# Fitting a minibinder to a DNA primase

How does a small protein hold a surface where oily side chains lie beside charged ones? It must cover the hydrophobic groups without leaving buried charges unpaired. This site, on a DNA primase from an unclassified Candidatus Hydrogenedentes, poses that problem to a 93-residue minibinder. Every structure and binding effect here is computed; none is measured.

Target sequence: MIAPKKRRPNGRHQNRLTSNSLPQRVLNVKTSLPAILFYVEELPGMVLRRESGWHDGGLCPFHDDQHAGSFKINLDTGAFRCFSCGAAGGDIIAFYRLRYCTDFMTALSDLEGRAGIWR

Starting binder: NEEEYEKLYAAAKKLSERVKKDDPDYPDVALVFLAAAKTLYENGPSAFTERILEKFGKKVIKFFIEKGEKEFAKKLFSGSPLLKRIFEKTISQ

Structure prediction before any mutation:
């Protein structure tokens, strides 16, 4: 064990990052593709009205939705839920998986590409 | 660098206040620009976030040009090299 050193300065991105660690890859994607900006691009009918929290997502992309109001997204976490068709997930990776019918590793890799994270 | 992103975020806040005050029909463009600026300040740069910032920065500049307020946009986008570059690209089209 390396002798204890003064802890790293408190900062937004002082953690060591590796592209090979799965938890770190997930963190990198979510940092580089924040939920609010991801949904602005992914949901073109959504009109942004606030900076955080739960927000109307516009027309649900998971069923033939004719009226906004049932599809909600969380601008902080990326969670989503449609109260009409029941589609739901906890983050943008879950959204991507359901939207494009991919497994987790494919979704992660695709989102890294969208974020501009190169391996 | 962090100082540049802090200045950018401050400019985006001024923009958001001005757009809501002058034209409530244009609030989403200002909010998206603010969100992108905040992301750069808090999380650092990414190709995705920089693309969103530029896209919506151009929309903001065009909004003010169409309102006859080009000088306000120029002043707002003069606070950092990144902002100046977005402004120059927009007017050079």
């Amino acid at each position: 064990m390396i002798a204890p050193k003064k802890r790293r300065p408190n900062g937004r991105h002082q953690n060591r990052l590796t592209s090979n660690s799965l938890p770190q890859r997930v963190l990198n994607v979510k940092t580089s593709l924040p939920a609010i900006l991801f949904y602005v691009e992914e949901l073109p009918g959504m009109v942004l009205r606030r900076e955080s929290g739960w927000h109307d997502g516009g027309l649900c992309p998971f069923h033939d939705d004719q009226h906004a109001g049932s599809f909600k997204i969380n601008l902080d976490t990326g969670a989503f839920r449609c109260f009409s068709c029941g589609a739901a997930g906890g983050d943008i990776i879950a959204f991507y998986r359901l939207r494009y019918c991919t497994d987790f590793m494919t979704a992660l890799s695709d989102l890294e590409g969208r974020a501009g994270i190169w391996r | 660098n962090e100082e540049e992103y802090e200045k950018l975020y401050a400019a985006a806040k001024k923009l958001s206040e001005r757009v809501k005050k002058d034209d409530p029909d244009y609030p989403d463009v200002a909010l998206v620009f603010l969100a992108a600026a905040k992301t750069l300040y808090e999380n650092g740069p990414s190709a995705f976030t920089e693309r969103i910032l530029e896209k919506f920065g151009k929309k903001v500049i065009k909004f003010f040009i169409e309102k006859g307020e080009k000088e306000f946009a120029k002043k707002l986008f003069s606070g950092s090299p990144l902002l100046k570059r977005i402004f120059e690209k927009t007017i050079s089209q």

Binder helices 2 and 3 face the target's hydrophobic Ile36, Leu37, Val40, Val47 and Leu48, alongside its acidic Glu41 and Glu51. Each candidate is made from, and compared with, the best design so far, initially the starting binder.

## Around the loop between helices 2 and 3

How do A36V and T49S alter recognition of the target?

Result: Predicted recognition worsens sharply. Binder Val36 still touches target Leu37, but the smaller Ser49 does not, and binder Ser46 loses its hydrogen bond to target Ser32. Crowding at one position or lost packing at the other could be responsible.

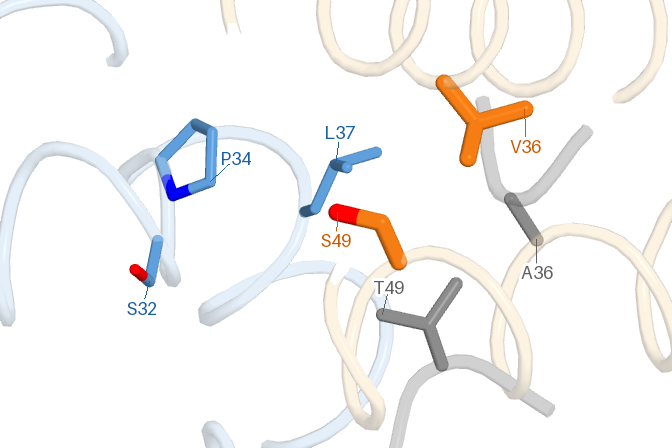
T49S and A36V near target Ser32, Pro34 and Leu37, with old side chains gray, new ones orange and target residues blue. Each close-up shows one of several predicted models, with close polar atoms joined by dashes; a bond that most other predictions lack is treated as absent in the text.

What do Y5F and P45G do to affinity?

Result: Predicted affinity barely changes, and neither is kept. These helix 1 and loop positions make no steady target contact before or after.

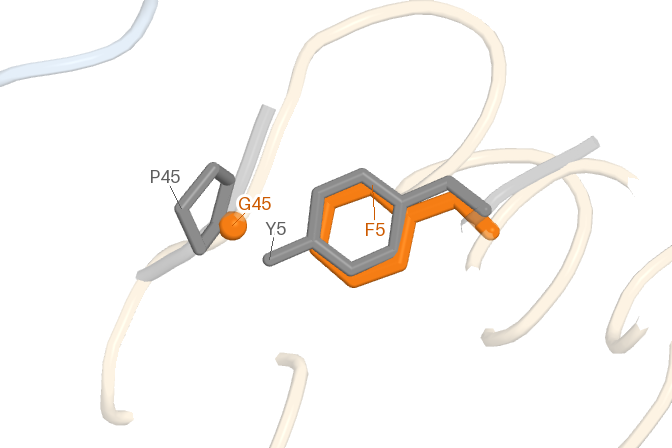
P45G and Y5F, with no target residue close enough to draw.

Is the S46D, F48M, K55V candidate a stronger or weaker binder?

Result: Much weaker in prediction, with no reliable binding arrangement. Previously, binder Ser46 bonded to the target Ser32 backbone, Phe48 lay against target Leu33, Leu37, Phe38, Glu41 and Ala115, and binder Lys55 paired with target Glu41. Changing all three obscures which matters most.

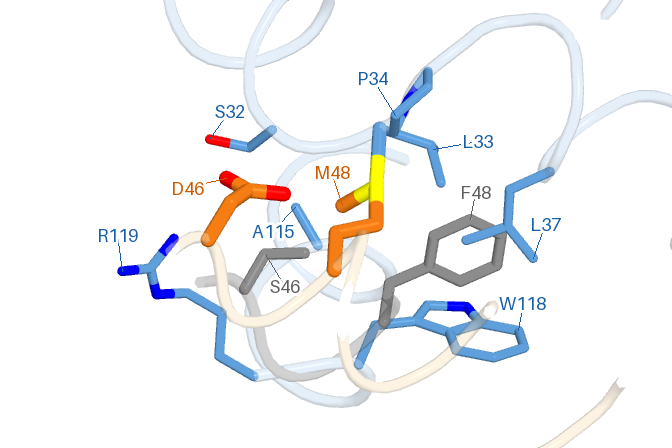
F48M and S46D near target Ser32, Leu33, Leu37 and Ala115.

Would E42R, N43E and A47E cost the binder its grip?

Result: Yes, its predicted grip loosens greatly, and its placement becomes uncertain. Binder Glu42 had no steady contact, Asn43 bonded to the target Thr31 backbone, and Ala47 grazed target Ala115 and Gly116. The new glutamates may be costly to shield from water.

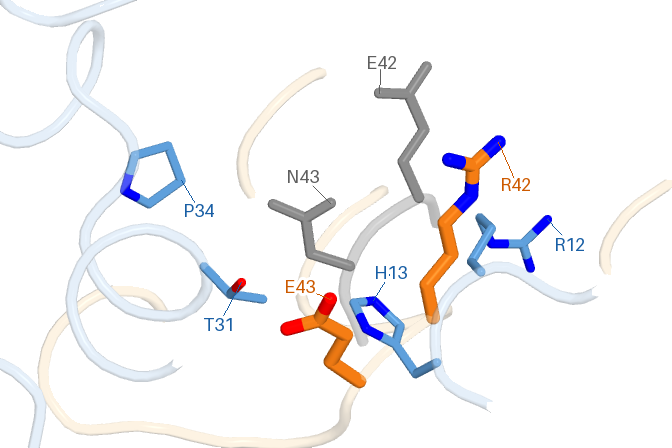
N43E and E42R, overlaid on the earlier pose, near target Arg12, His13, Thr31 and Pro34.

## Helix 2 and its neighbours

What is the net effect of D28V and R51K?

Result: A large predicted loss. Binder Val28 keeps the contact with target Val47, but Lys51, though still positive, loses arginine's salt bridge to target Glu41. Binder Phe48 also leaves target Ala115. Arginine's reach may matter as well as its charge.

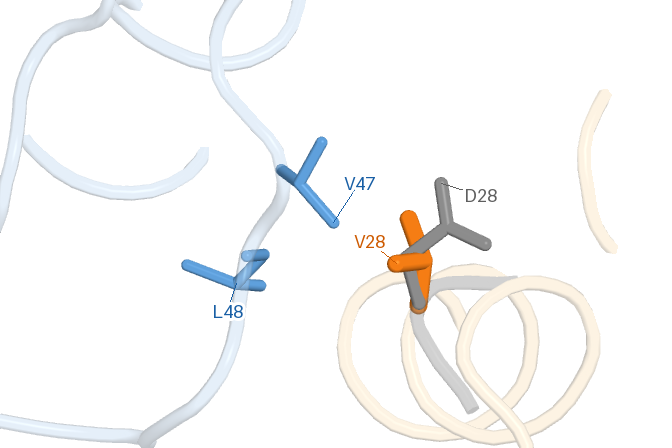
D28V beside target Val47 and Leu48.

Say we introduce E2L, A36L and Y41R: gain, loss or no real change?

Result: A large computed loss. Binder positions 2 and 41 make no steady contact either way, while Leu36 touches target Leu37 less than alanine did. As with Val36, the binder's contacts with target Ser32 and Leu48 weaken, suggesting that extra bulk here displaces it.

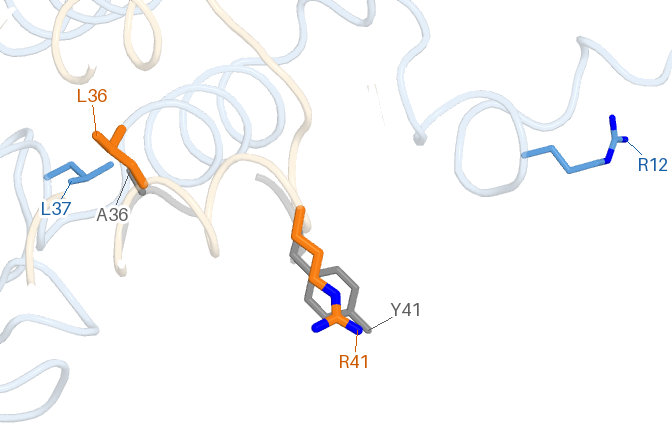
A36L and Y41R near target Arg12 and Leu37.

How do N43S, F48Q and T49Y alter recognition?

Result: Predicted recognition worsens greatly, leaving no trustworthy pose. The binder residues replaced had touched target Thr31, Leu37 and Phe38, among others. Polar glutamine may suit the phenylalanine's oily surroundings poorly, and tyrosine may overfill the threonine's space.

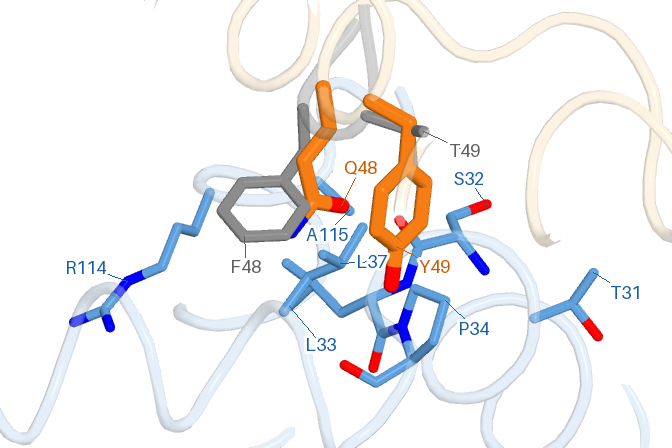
F48Q and T49Y, overlaid on the earlier pose, near target Leu33, Pro34, Leu37 and Ala115.

How does affinity respond to A35V and P45G?

Result: Predicted affinity increases, and both are carried forward. Binder Ala35 touched only target Ile36; valine also reaches Leu37 and Glu51, while Gly45 makes no steady contact. Binder Lys38 gains a salt bridge to target Glu51, although Asn43 loses its bond to target Thr31. Fuller hydrophobic packing is a plausible explanation, but A35V is never tried alone.

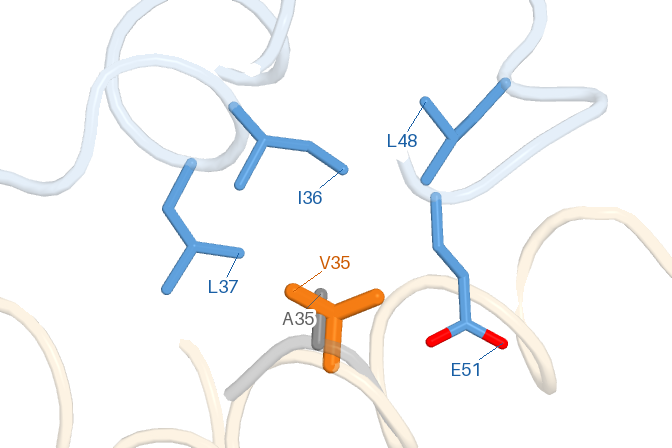
A35V among target Ile36, Leu37, Leu48 and Glu51.

## Across both contact helices

Is the D28P, A47P, F56Y candidate stronger or weaker than the best design so far?

Result: Stronger in prediction, and all three are kept. Binder Pro28 and Tyr56 preserve contacts with target Val47 and Val40, respectively. Binder Pro47 settles against target Gly116, which alanine only grazed, and Phe48 gains a backbone hydrogen bond with target Ala115. Proline may steady the helix starts, though no single substitution can take the credit.

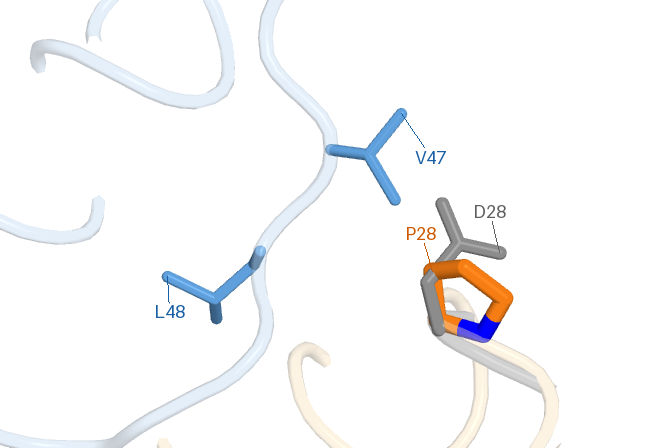
D28P beside target Val47 and Leu48.

Would L34E and A36E loosen the binder's hold?

Result: Yes, greatly in the model, which finds no dependable pose. Binder Leu34 lightly touched target Glu51, and Ala36 target Leu37. One new acid may therefore meet a like charge, and the other an oily surface.

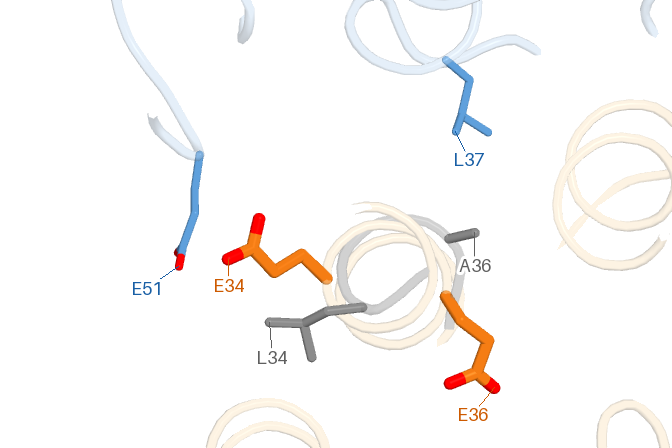
L34E and A36E near target Leu37 and Glu51.

What is the net effect of L31Y, L34I and F48L?

Result: A predicted loss, with a shifted pose. Binder Leu31 lay along target Leu48, Arg49, Arg50 and Glu51; tyrosine touches only Ile36 and Glu51. Binder Ile34 loses a faint contact with target Glu51. At binder position 48, leucine meets only target Glu41 and Arg114, abandoning the ring's hydrophobic partners. Shape appears to matter beyond oiliness.

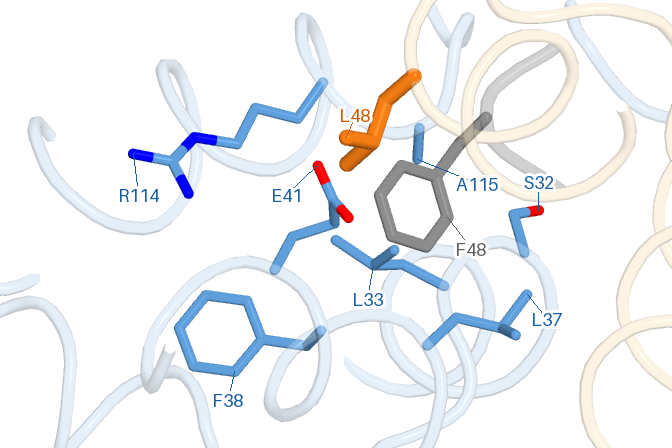
F48L near target Leu33, Leu37, Phe38, Glu41 and Arg114.

Suppose we make K38R and Y56M: does binding gain, lose or hold steady?

Result: A predicted loss. Binder Arg38 keeps the salt bridge to target Glu51, but Met56 loses tyrosine's contact with target Val40. Binder Arg51 trades a bond to the target Arg114 backbone for a salt bridge with Glu41, and the bond to target Ala115 disappears. The missing ring may contribute.

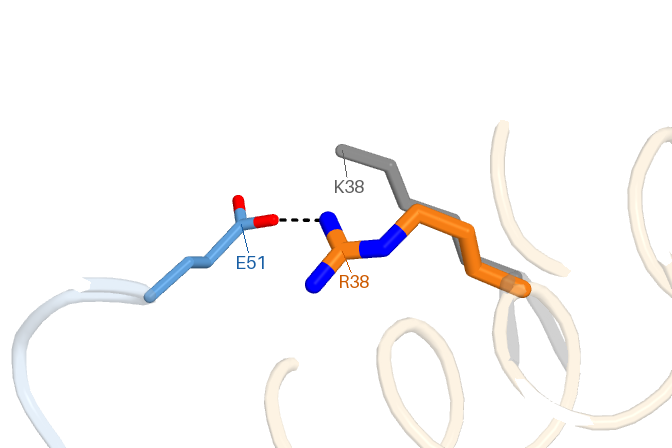
K38R beside target Glu51.

## Helix starts and nearby packing

How do A36F, T39L and T49E change recognition?

Result: Predicted recognition deteriorates severely, with no convincing placement. All three original binder residues lightly touched target Leu37, and both threonines also grazed target Pro34. Such light contacts may mark tight spaces, unsuited to bulk or charge.

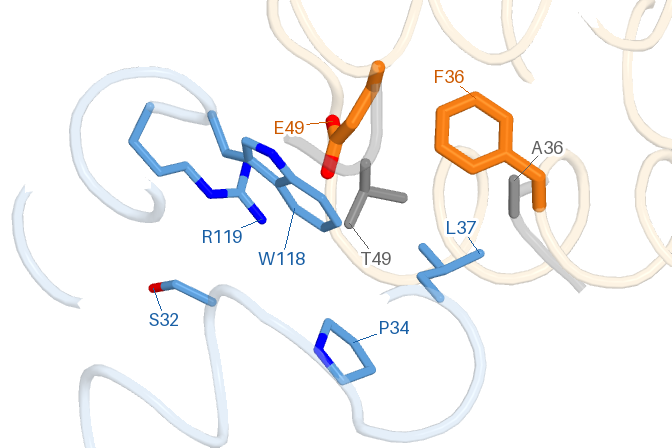
T49E and A36F near target Ser32, Pro34 and Leu37.

What effect do P28L and P47K have on affinity?

Result: Predicted affinity falls steeply. Binder Leu28 still meets target Val47, but Lys47 only brushes target Ala115, Gly116 and Trp118. The binder's hydrogen bonds to the target Arg114 and Ala115 backbones vanish, perhaps because the long lysine unsettles helix 3.

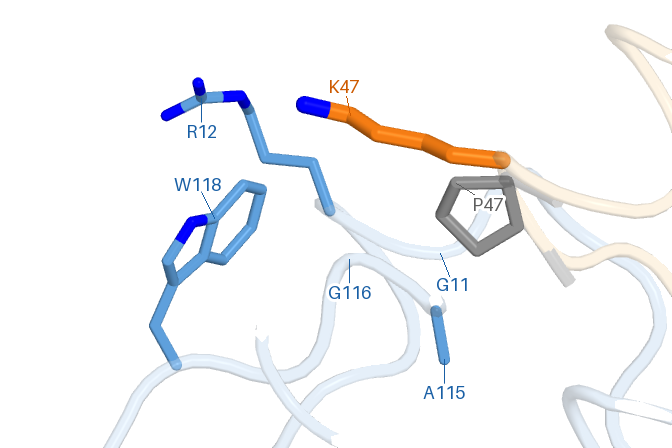
P47K near target Ala115, Gly116 and Trp118, with the old binder overlaid on the new pose.

Is the P27S, P47A candidate stronger or weaker?

Result: Neither; predicted binding is about on par, and neither substitution is kept. Binder loop position 27 makes no steady contact either way. Binder Ala47 merely grazes target Ala115, and Phe48 loses its backbone bond there, so both Pro47 and that bond appear dispensable.

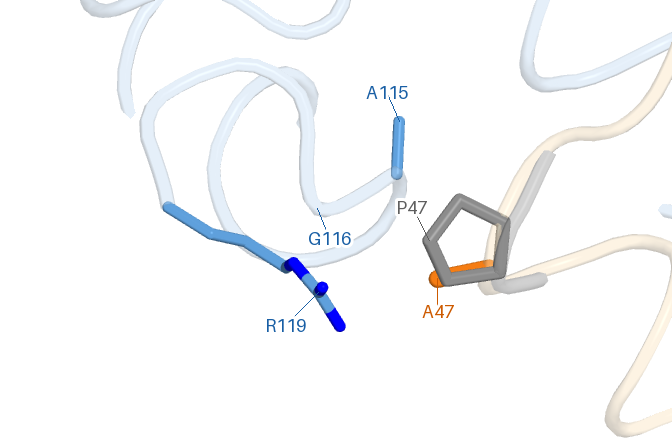
P47A near target Ala115, Gly116 and Arg119.

Would L34I, P47F and F48R weaken the binder's grip?

Result: Yes, the predicted grip loosens. Binder Ile34 and Phe47 make no steady contact, giving up target Glu51 and Gly116. Binder Arg48 loses the ring's hydrophobic contacts and sits beside target Arg114, where like charges probably repel.

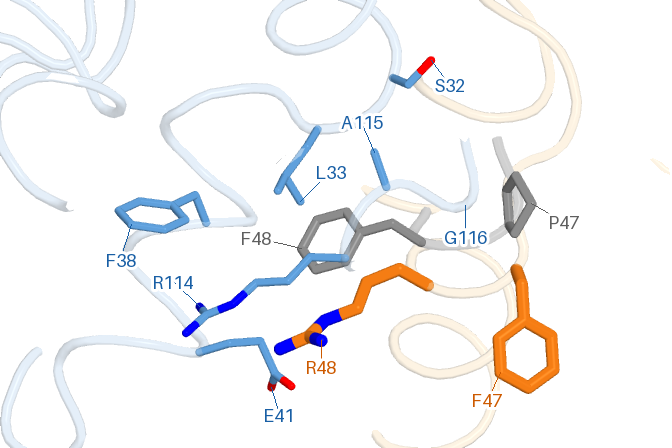
F48R and P47F near target Leu33, Phe38, Glu41, Arg114 and Gly116.

## What this target wants

The best design overall carries D28P, A35V, P45G, A47P and F56Y. It is predicted to bind better than the start, with a confidently modelled interface.

Final binder: NEEEYEKLYAAAKKLSERVKKDDPDYPPVALVFLVAAKTLYENGGSPFTERILEKYGKKVIKFFIEKGEKEFAKKLFSGSPLLKRIFEKTISQ

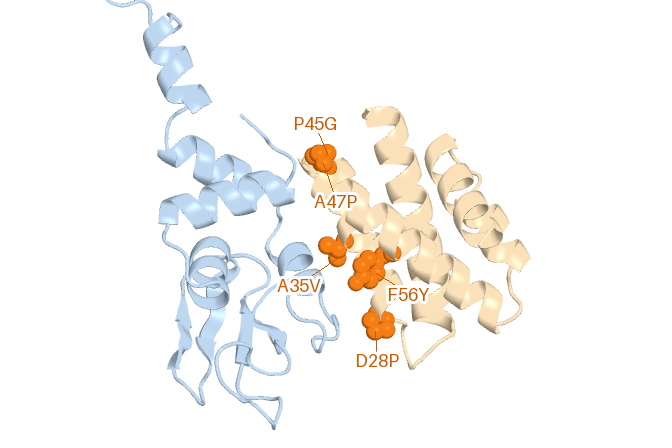
The final complex, target pale blue and binder pale orange, with side chains that differ from the start as orange spheres.

The predictions favor a closely fitted hydrophobic core, though grouped substitutions leave individual contributions uncertain. Binder Phe48 makes the broadest contact, spanning target Leu33, Leu37, Phe38 and Ala115; every candidate replacing it fares worse. Binder Leu31, Val32 and Val35 cover target Leu48, Val40, Ile36 and Leu37. An aromatic at binder position 56 meets target Val40, and proline at 28 sits against target Val47.

Around this core, the models favor binder Lys38 and Lys55 opposite target Glu51 and Glu41, with binder Ser46 and Arg51 bonding to the target backbone at Ser32 and Arg114. They favor keeping binder Ala36 and Thr49, with a compact proline or alanine at 47. Avoid bulk at binder positions 36 and 47, acids facing target Leu37 or Glu51, and a positive charge in place of the Phe48 ring.